Q: The target is the GIY-YIG domain of UvrABC system protein C from Methanococcoides burtonii.

Target sequence: ELPGVYLMKDISDNIIYIGKAKSLKKRVSQYFQSSKNHSSKTRAMVRKIADVDYIVTESEVAALILEANLVKKNRPHYNI

Starting nanobody, numbered sequentially along the chain: EVQLVESGGGLVQAGGSLRLSCVASGINVRIANMAWYRQPPGNERDWVATILVRVPFYADSVKGRFTVSRDNAKNTLYLQMNSLEPEDTATYYCWDAENEIWGQGTLVTVSS

Structure prediction before any mutation:
Amino acid sequence: ELPGVYLMKDISDNIIYIGKAKSLKKRVSQYFQSSKNHSSKTRAMVRKIADVDYIVTESEVAALILEANLVKKNRPHYNI
Amino acid sequence: EVQLVESGGGLVQAGGSLRLSCVASGINVRIANMAWYRQPPGNERDWVATILVRVPFYADSVKGRFTVSRDNAKNTLYLQMNSLEPEDTATYYCWDAENEIWGQGTLVTVSS
């Protein structure tokens, strides 16, 4: 299980959400599981996801820093 | 109108294989975010697998045994199920993320 940042992209290859995780594959898979906990915003986002890219980092701290920088640069629709 | 029709279910012995089909109309399977779910008897619907445009994801319980794929010419999503176990017994549903449409389901029964 690898820490890092994931980039959720729509069909047009636009980055629509950026997140970080301690375990990239486990975290991303959770979005696709049926869950009562998904907000309507999260469900709307999941419907739009066409692809996911990963950036593996050396640590959780590195993932945190990278995620913050990428969110600032890209301002994805589904990030705050 | 979007419509999804599953088929290929049936009775199979443990250790056996089945391939489920989901024929779609009203959407282009090549570019659709689609998934397979299953509902064991008396239980909630569980996620099985999702296929995005380029990448699939699988539930831990089926990883290595199940494979999701597409046939773009037939506009069909497949679920290849190998090494079936009695715990895989369920009604299997195809799902389209964009329209939030479910198929009617196809029953898979795995006997010991």

A: All structures and binding outcomes here are computed predictions, and none comes from an assay.

Q: The binder's Asn33 in CDR1 hydrogen-bonds to the backbone of target Val46 and Ile49. In CDR2, Leu52 packs against target Phe32, Ile49, Ala50 and Asp51, and Arg54 forms a salt bridge with that aspartate. Ala97 in CDR3 grazes target Arg47. Would you expect Asn33→Arg, Leu52→Ser, Arg54→Tyr and Ala97→Arg together to destabilise the complex?

A: Yes, the complex is likely destabilised, and no reliable binding pose emerges. Losing both nonpolar packing and a charge pair could explain it, but no single swap can be blamed.

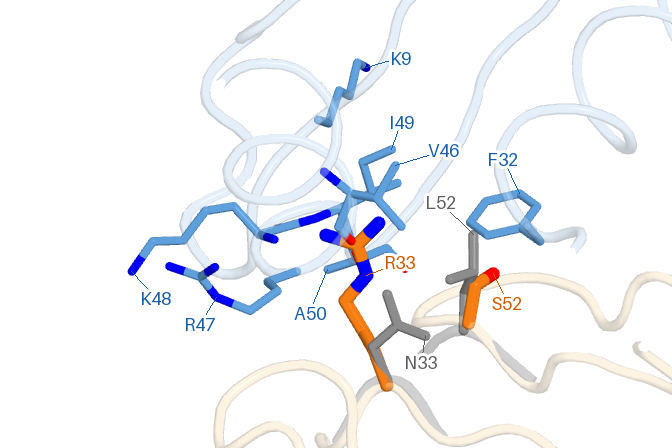
Asn33→Arg and Leu52→Ser overlaid on the earlier pose near target Phe32, Val46 and Ile49, with old side chains gray, new ones orange and target residues blue. Each close-up shows one of several predicted models, with close polar atoms joined by dashes; only those that persist from model to model count as bonds in the text.

Q: Binder Arg54 packs against target Asp51 as well as pairing with its charge. What's the predicted effect of Arg54→Ile alone?

A: Negative. The mutant cannot be placed with confidence. Isoleucine offers no charge or side-chain hydrogen bond, so it probably leaves the aspartate without a partner.

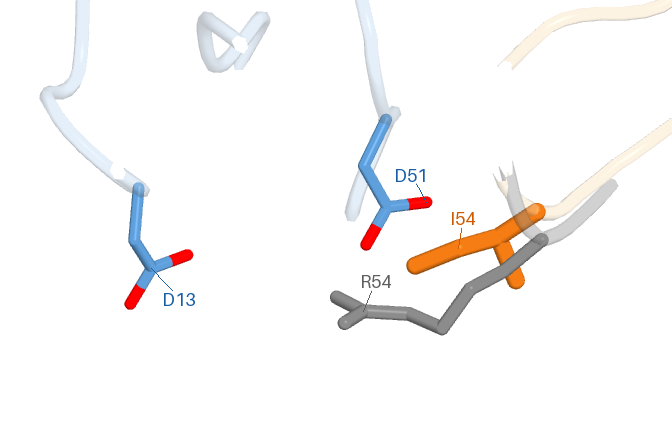
Arg54→Ile with target Asp13 and Asp51.

Q: If Asn33→Phe replaced the binder amide that bonds to the backbone of target Val46 and Ile49, would you predict a stronger or weaker binder?

A: Weaker, with no dependable pose. A phenyl ring cannot supply those hydrogen bonds and may be too bulky for the site.

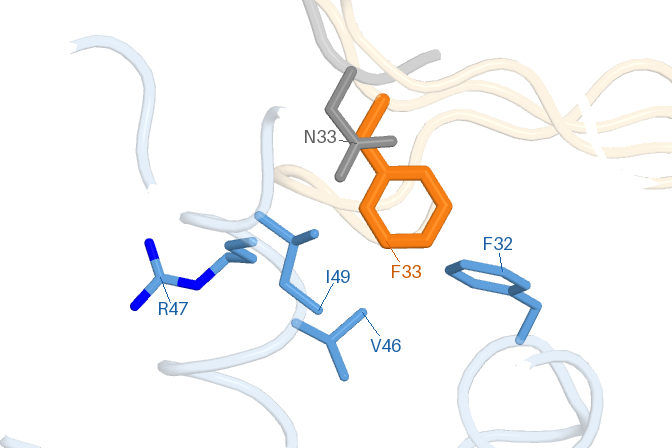
Asn33→Phe with target Phe32, Val46, Arg47 and Ile49.

Q: Binder Thr50 in CDR2 rests on target Phe32, and Glu100 in CDR3 packs and forms a salt bridge with target Arg47. Suppose we introduce Thr50→Val and Glu100→His. What happens to binding?

A: Predicted binding decreases, and the pose becomes uncertain. The pair removes a hydroxyl and a negative charge, and either loss might matter.

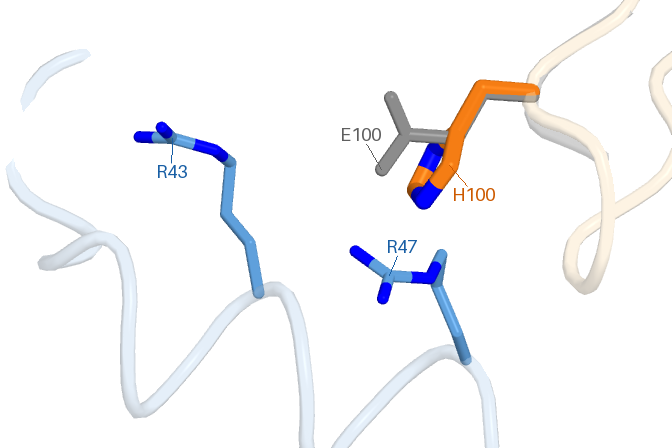
Glu100→His overlaid on the earlier pose, with target Arg43 and Arg47.

Q: Binder Ile31 in CDR1 lies against target Ile11. Does Ile31→Asp make the association less stable?

A: Yes, the modelled association becomes less stable and has no convincing pose. A carboxylate is costly to strip of water, so it probably makes a poor neighbour for the target's isoleucine.

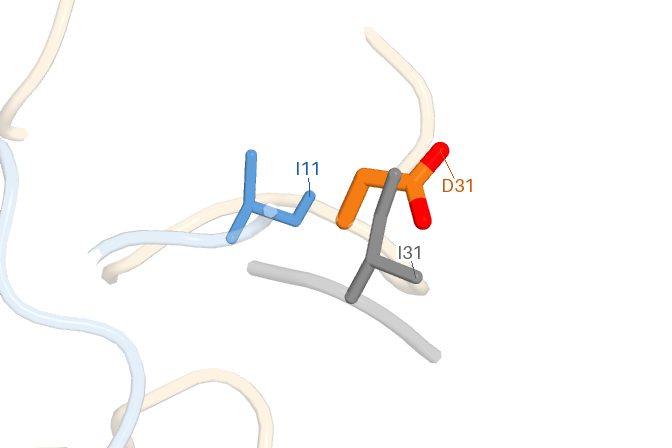
Ile31→Asp beside target Ile11.

Q: Binder Leu52 sits against target Phe32, Ile49, Ala50 and Asp51. Would you expect Leu52→Ile to destabilise the complex?

A: No, complex stability likely stays about the same. Isoleucine touches the same residues, suggesting that similar size and hydrophobicity matter more here than branching. The starting nanobody remains the best design so far.

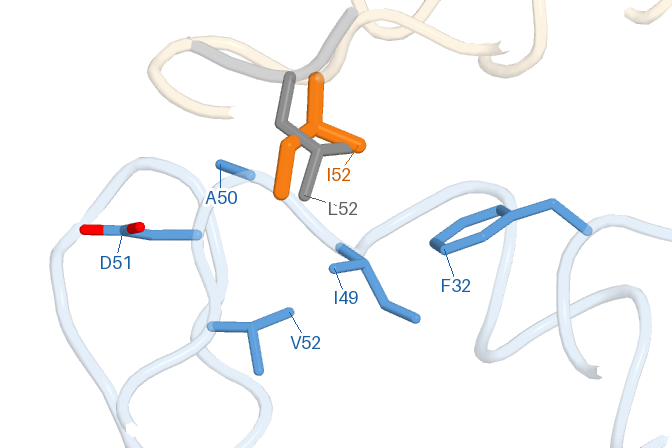
Leu52→Ile among target Phe32, Ile49, Ala50 and Asp51.

Q: Back at binder Asn33, which bonds to the backbone of target Val46 and Ile49, what's the predicted effect of Asn33→Lys?

A: Negative, and no trustworthy pose is found. Lysine can donate hydrogen bonds, but its positive charge may be unwelcome so near target Arg47 and Lys48.

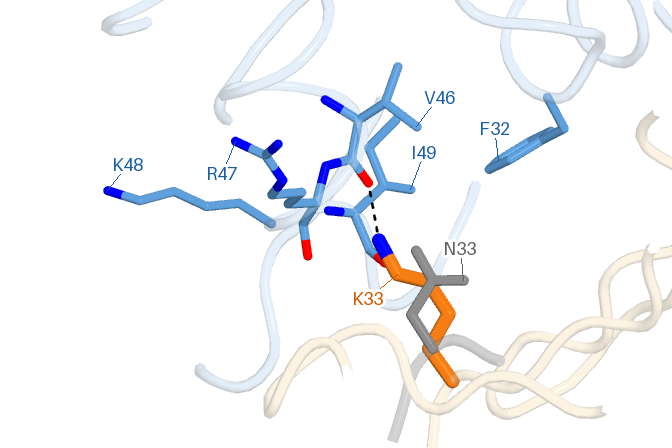
Asn33→Lys with target Val46, Arg47, Lys48 and Ile49.

Q: If Asn33→Gln were made at that same backbone-binding position, would you predict a stronger or weaker binder?

A: Much stronger, and this becomes the best design so far. Glutamine bonds to the same backbone at target Val46 and Ile49, so the contacts alone don't explain the gain. Its extra methylene may let the neutral amide reach them with better geometry.

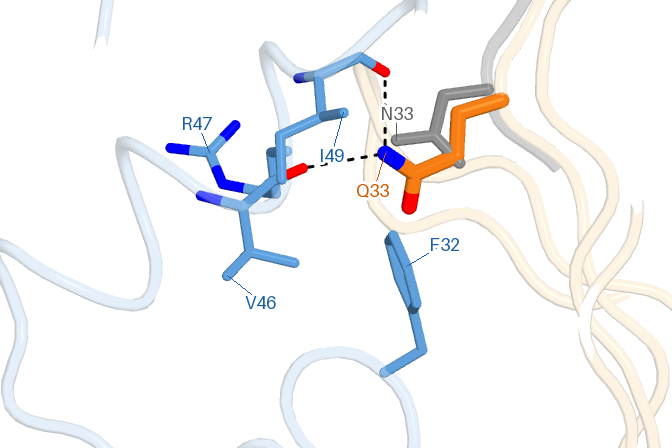
Asn33→Gln with target Phe32, Val46, Arg47 and Ile49.

Q: In the Gln33 design, binder Phe57 in CDR2 covers target Val28, Ser29 and Phe32. What happens to binding with Phe57→Ile?

A: Binding is predicted to decrease. Isoleucine still meets target Ser29 and Phe32 but loses Val28. The broad ring probably spans this helical surface better than a smaller, branched side chain.

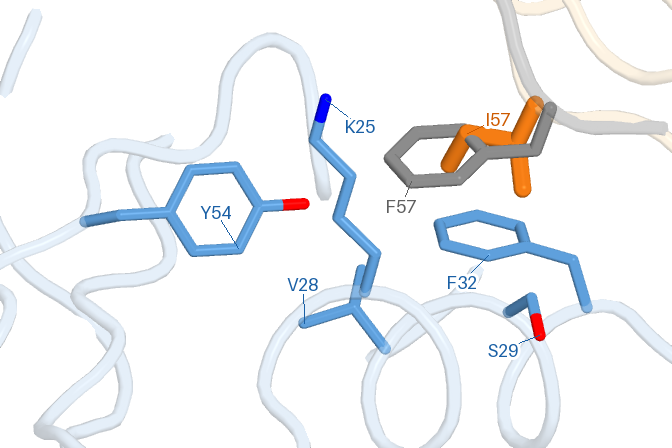
Phe57→Ile with target Val28, Ser29 and Phe32.

Q: Binder Ile31 touches target Ile11, and Thr50 touches target Phe32. In CDR3, Glu98 makes a backbone hydrogen bond with target Arg47, while Glu100 holds the salt bridge. Do Ile31→Val, Thr50→Ser, Glu98→Ala and Glu100→Thr make the association less stable?

A: Yes, it is predicted to be less stable. Val31 and Ser50 keep their partners, but Ala98 has no lasting contact, and Thr100 packs on target Arg47 without a charge pair. A looser hold on that arginine is one possible cause among these swaps.

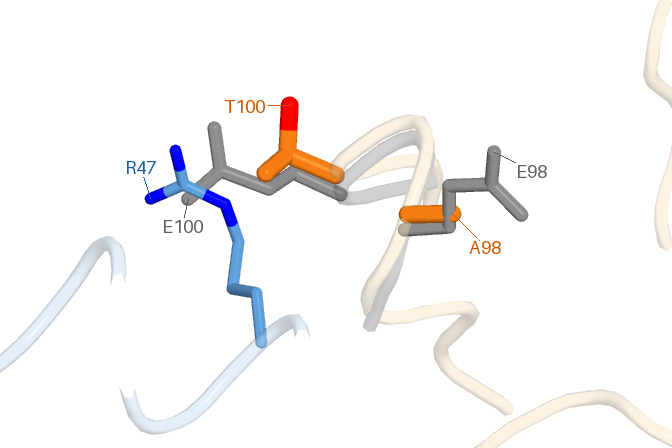
Glu100→Thr and Glu98→Ala near target Arg47.

Q: Binder Ile31 meets target Ile11, Arg54 pairs with target Asp51, and Ala97 and Glu100 both lie against target Arg47. Would you expect Ile31→Val, Arg54→Glu, Ala97→Tyr and Glu100→Asp to destabilise the complex?

A: Yes, it is likely destabilised by a large margin, despite new contacts. Tyr97 packs against target Ser35, Arg43, Val46 and Arg47 and hydrogen-bonds to His38. Binder Trp95 reaches target Ser35 and Lys36, and Glu98 takes over the salt bridge as Asp100 disengages. But Glu54 puts like charge beside target Asp51, and binder Gln33 and Leu52 both lose target Ile49. The added contacts seem to come at the expense of more valuable central ones.

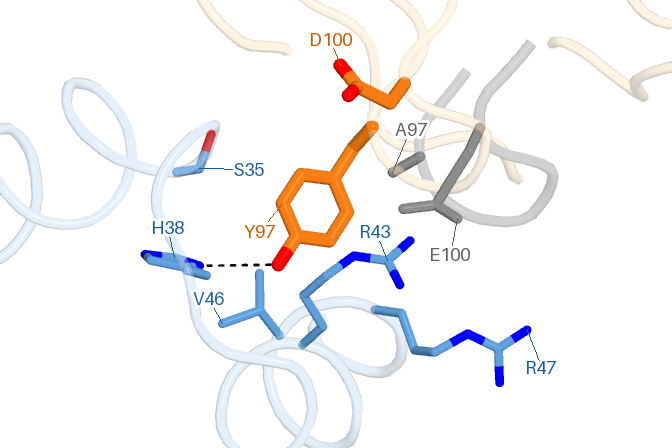
Ala97→Tyr and Glu100→Asp with target Ser35, His38, Arg43, Val46 and Arg47.

Q: Take Ile31→Leu against target Ile11, Arg54→Tyr at the bridge to target Asp51, and Thr50→Ser and Phe57→Ser, where both old residues touch target Phe32. What's the predicted effect?

A: Negative, and strongly so, without a credible pose. Shrinking the cover over target Phe32 while removing a salt bridge plausibly costs too much, though the contributions can't be separated.

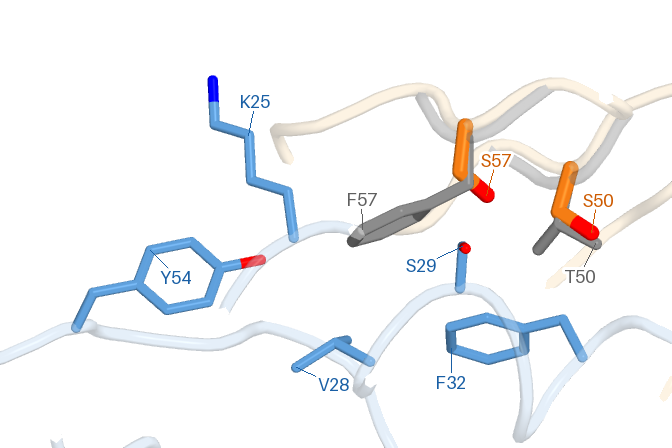
Phe57→Ser and Thr50→Ser overlaid on the earlier pose, with target Val28, Ser29 and Phe32.

Q: Binder Ile31 contacts target Ile11, Phe57 spans target Val28, Ser29 and Phe32, and Ala97 and Glu100 contact target Arg47. With Ile31→Asn, Phe57→Leu, Ala97→Ser and Glu100→Tyr, would you predict a stronger or weaker binder?

A: Far weaker. Asn31 still touches target Ile11, but Leu57 misses Ser29, Ser97 only brushes Arg47, and Tyr100 packs there without a salt bridge. Several modest losses may be adding up.

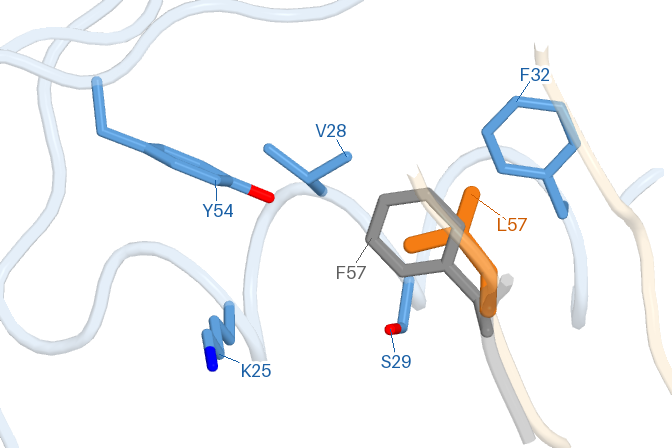
Phe57→Leu with target Val28, Ser29 and Phe32.

Q: Binder Val55 in CDR2 only grazes target Asp51. Suppose we introduce Val55→Pro. What happens to binding?

A: Predicted binding decreases. Proline makes no steady contact, and binder Leu52 loses its packing on target Asp51. The rigid ring may reshape the loop, disturbing its neighbours.

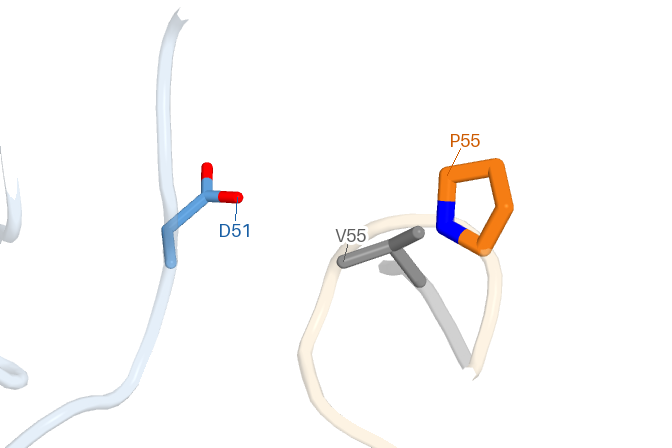
Val55→Pro near target Asp51.

Q: Binder Leu52 and Phe57 share target Phe32, Val53 makes a backbone-to-backbone hydrogen bond with target Ala50, and Arg54 pairs with target Asp51. Do Leu52→Ala, Val53→Ile, Arg54→Ile and Phe57→Leu make the association less stable?

A: Yes, it is predicted to be much less stable, with no settled pose. Arg54→Ile was already unfavorable alone, and trimming two hydrophobic side chains probably compounds that.

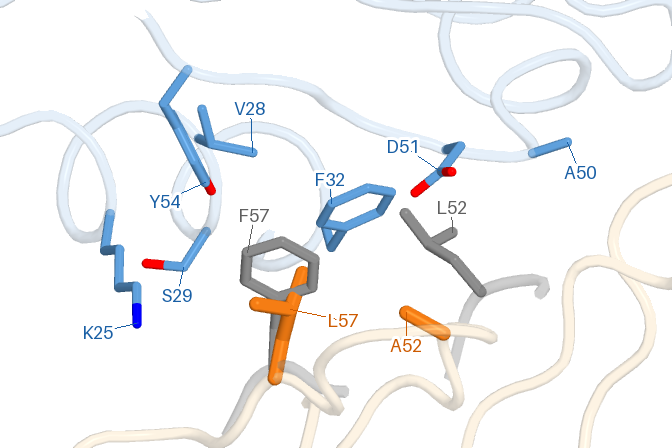
Phe57→Leu and Leu52→Ala overlaid on the earlier pose, with target Val28, Phe32, Ala50 and Asp51.

Q: Binder Gln33 bonds to the backbone of target Val46 and Ile49, and Phe57 covers target Val28, Ser29 and Phe32. Would you expect Gln33→Tyr with Phe57→Ile to destabilise the complex?

A: Yes, likely by a great deal, and the pose is unresolved. Phe57→Ile alone was weaker but kept a pose, which points to tyrosine as an added problem. Like phenylalanine, it may not fit where the amide does.

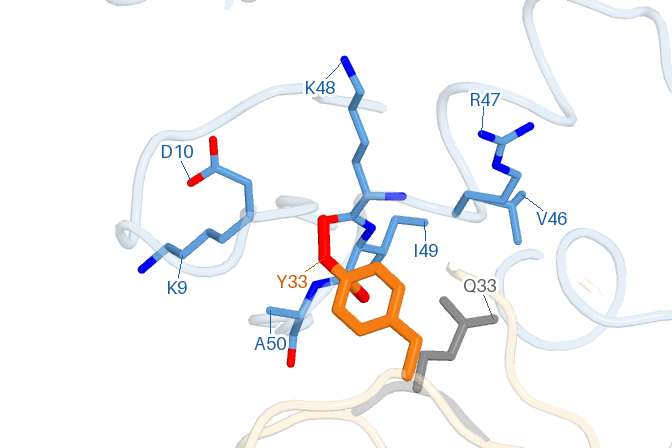
Gln33→Tyr with target Val46, Arg47, Lys48 and Ile49.

Q: Consider Gln33→Lys at that backbone site, Leu52→Ile and Phe57→Gln where the binder packs on target Phe32, and Glu100→Asp at the bridge to target Arg47. What's the predicted effect?

A: Negative, by a wide margin, and again without a reliable pose. Ile52 was tolerated earlier, so suspicion falls more on the lysine, already unfavorable alone, and the lost ring at 57.

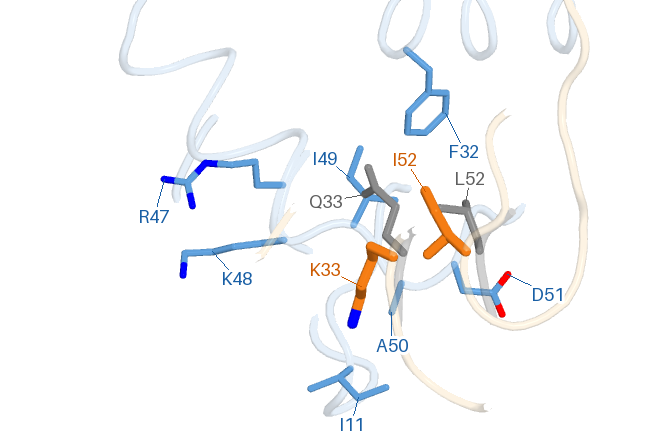
Leu52→Ile and Gln33→Lys overlaid on the earlier pose, with target Phe32, Arg47, Ile49 and Asp51.

Q: Binder Val55 lightly touches target Asp51, and Glu98 makes a backbone hydrogen bond with target Arg47. With Val55→His and Glu98→Leu, would you predict a stronger or weaker binder?

A: Stronger, so both swaps enter the best design so far. His55 hydrogen-bonds to the backbone of target Val52 and packs against Val52 and Tyr54. Binder Arg54 now bonds to that backbone too, and Val53 gains contact with target Asp51. Leu98 keeps the backbone bond, which needs no particular side chain. Fuller engagement of the target strand seems the likely benefit, though neither swap is isolated.

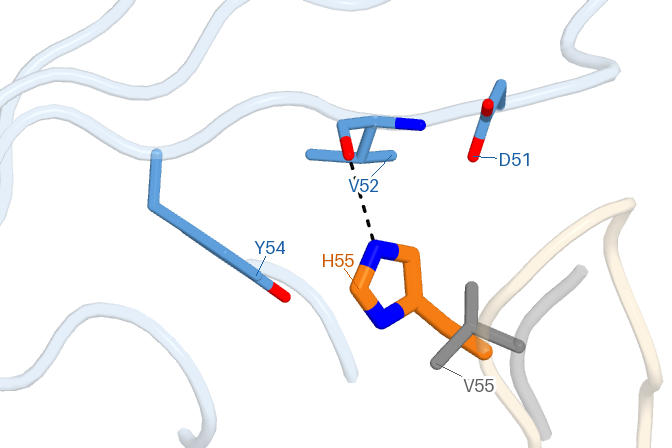
Val55→His with target Asp51, Val52 and Tyr54.

Q: In that design, binder Ala32 and Pro56 have no steady target contact. Val53 packs on target Ala50 and Asp51 and bonds to the Ala50 backbone, and Glu100 pairs with target Arg47. What happens to binding with Ala32→Ser, Val53→Arg, Pro56→Thr and Glu100→Gly?

A: Predicted binding increases, and all four are kept. Arg53 retains the backbone bond and adds a salt bridge to target Asp13. Ser32 brushes target Ile11, while Thr56 stays out of contact. Gly100 gives up its salt bridge, but binder Trp95 now packs on target Arg47 and Ala97 gains a backbone hydrogen bond with it. The new charge pair and a resettled CDR3 may both contribute.

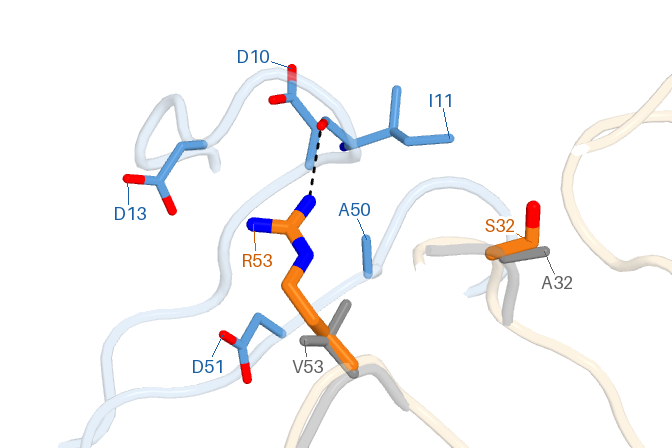
Val53→Arg and Ala32→Ser with target Ile11, Asp13, Ala50 and Asp51.

Q: Which design is best overall?

A: That last mutant, which has a confident modelled interface and is predicted to bind far better than the start. It carries Ala32→Ser, Asn33→Gln, Val53→Arg, Val55→His, Pro56→Thr, Glu98→Leu and Glu100→Gly.

Its sequence is: EVQLVESGGGLVQAGGSLRLSCVASGINVRISQMAWYRQPPGNERDWVATILRRHTFYADSVKGRFTVSRDNAKNTLYLQMNSLEPEDTATYYCWDALNGIWGQGTLVTVSS

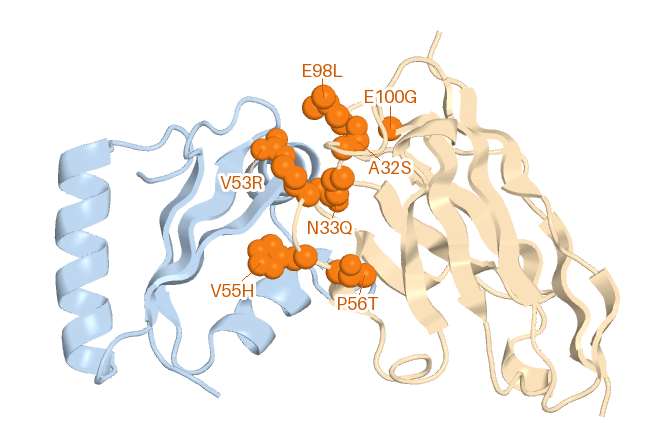
The whole final complex, with the target pale blue, the binder pale orange and side chains that differ from the start shown as orange spheres.

Q: What does this target want from a binder?

A: The predictions favor a neutral amide at binder position 33, glutamine above asparagine, to meet the backbone of target Val46 and Ile49. They favor enclosing target Phe32 with binder Trp47, Thr50, leucine or isoleucine at 52, and phenylalanine at 57, and keeping a nonpolar residue such as Ile31 against target Ile11.

Along CDR2, they favor arginines at 53 and 54, facing target Asp13, Asp51 and Asp53, and histidine at 55 against target Val52 and Tyr54, although the gains at 53 and 55 came alongside other swaps. Target Arg47 can be held by packing and backbone bonds from binder Trp95, Ala97 and Leu98, so the salt bridge from position 100 is dispensable in that setting.

They disfavor aromatic or positive side chains at binder position 33, aspartate at 31, proline at 55, smaller residues at 57, loss of the arginine at 54, and extra contacts at the rim that cost the central hold on target Ile49.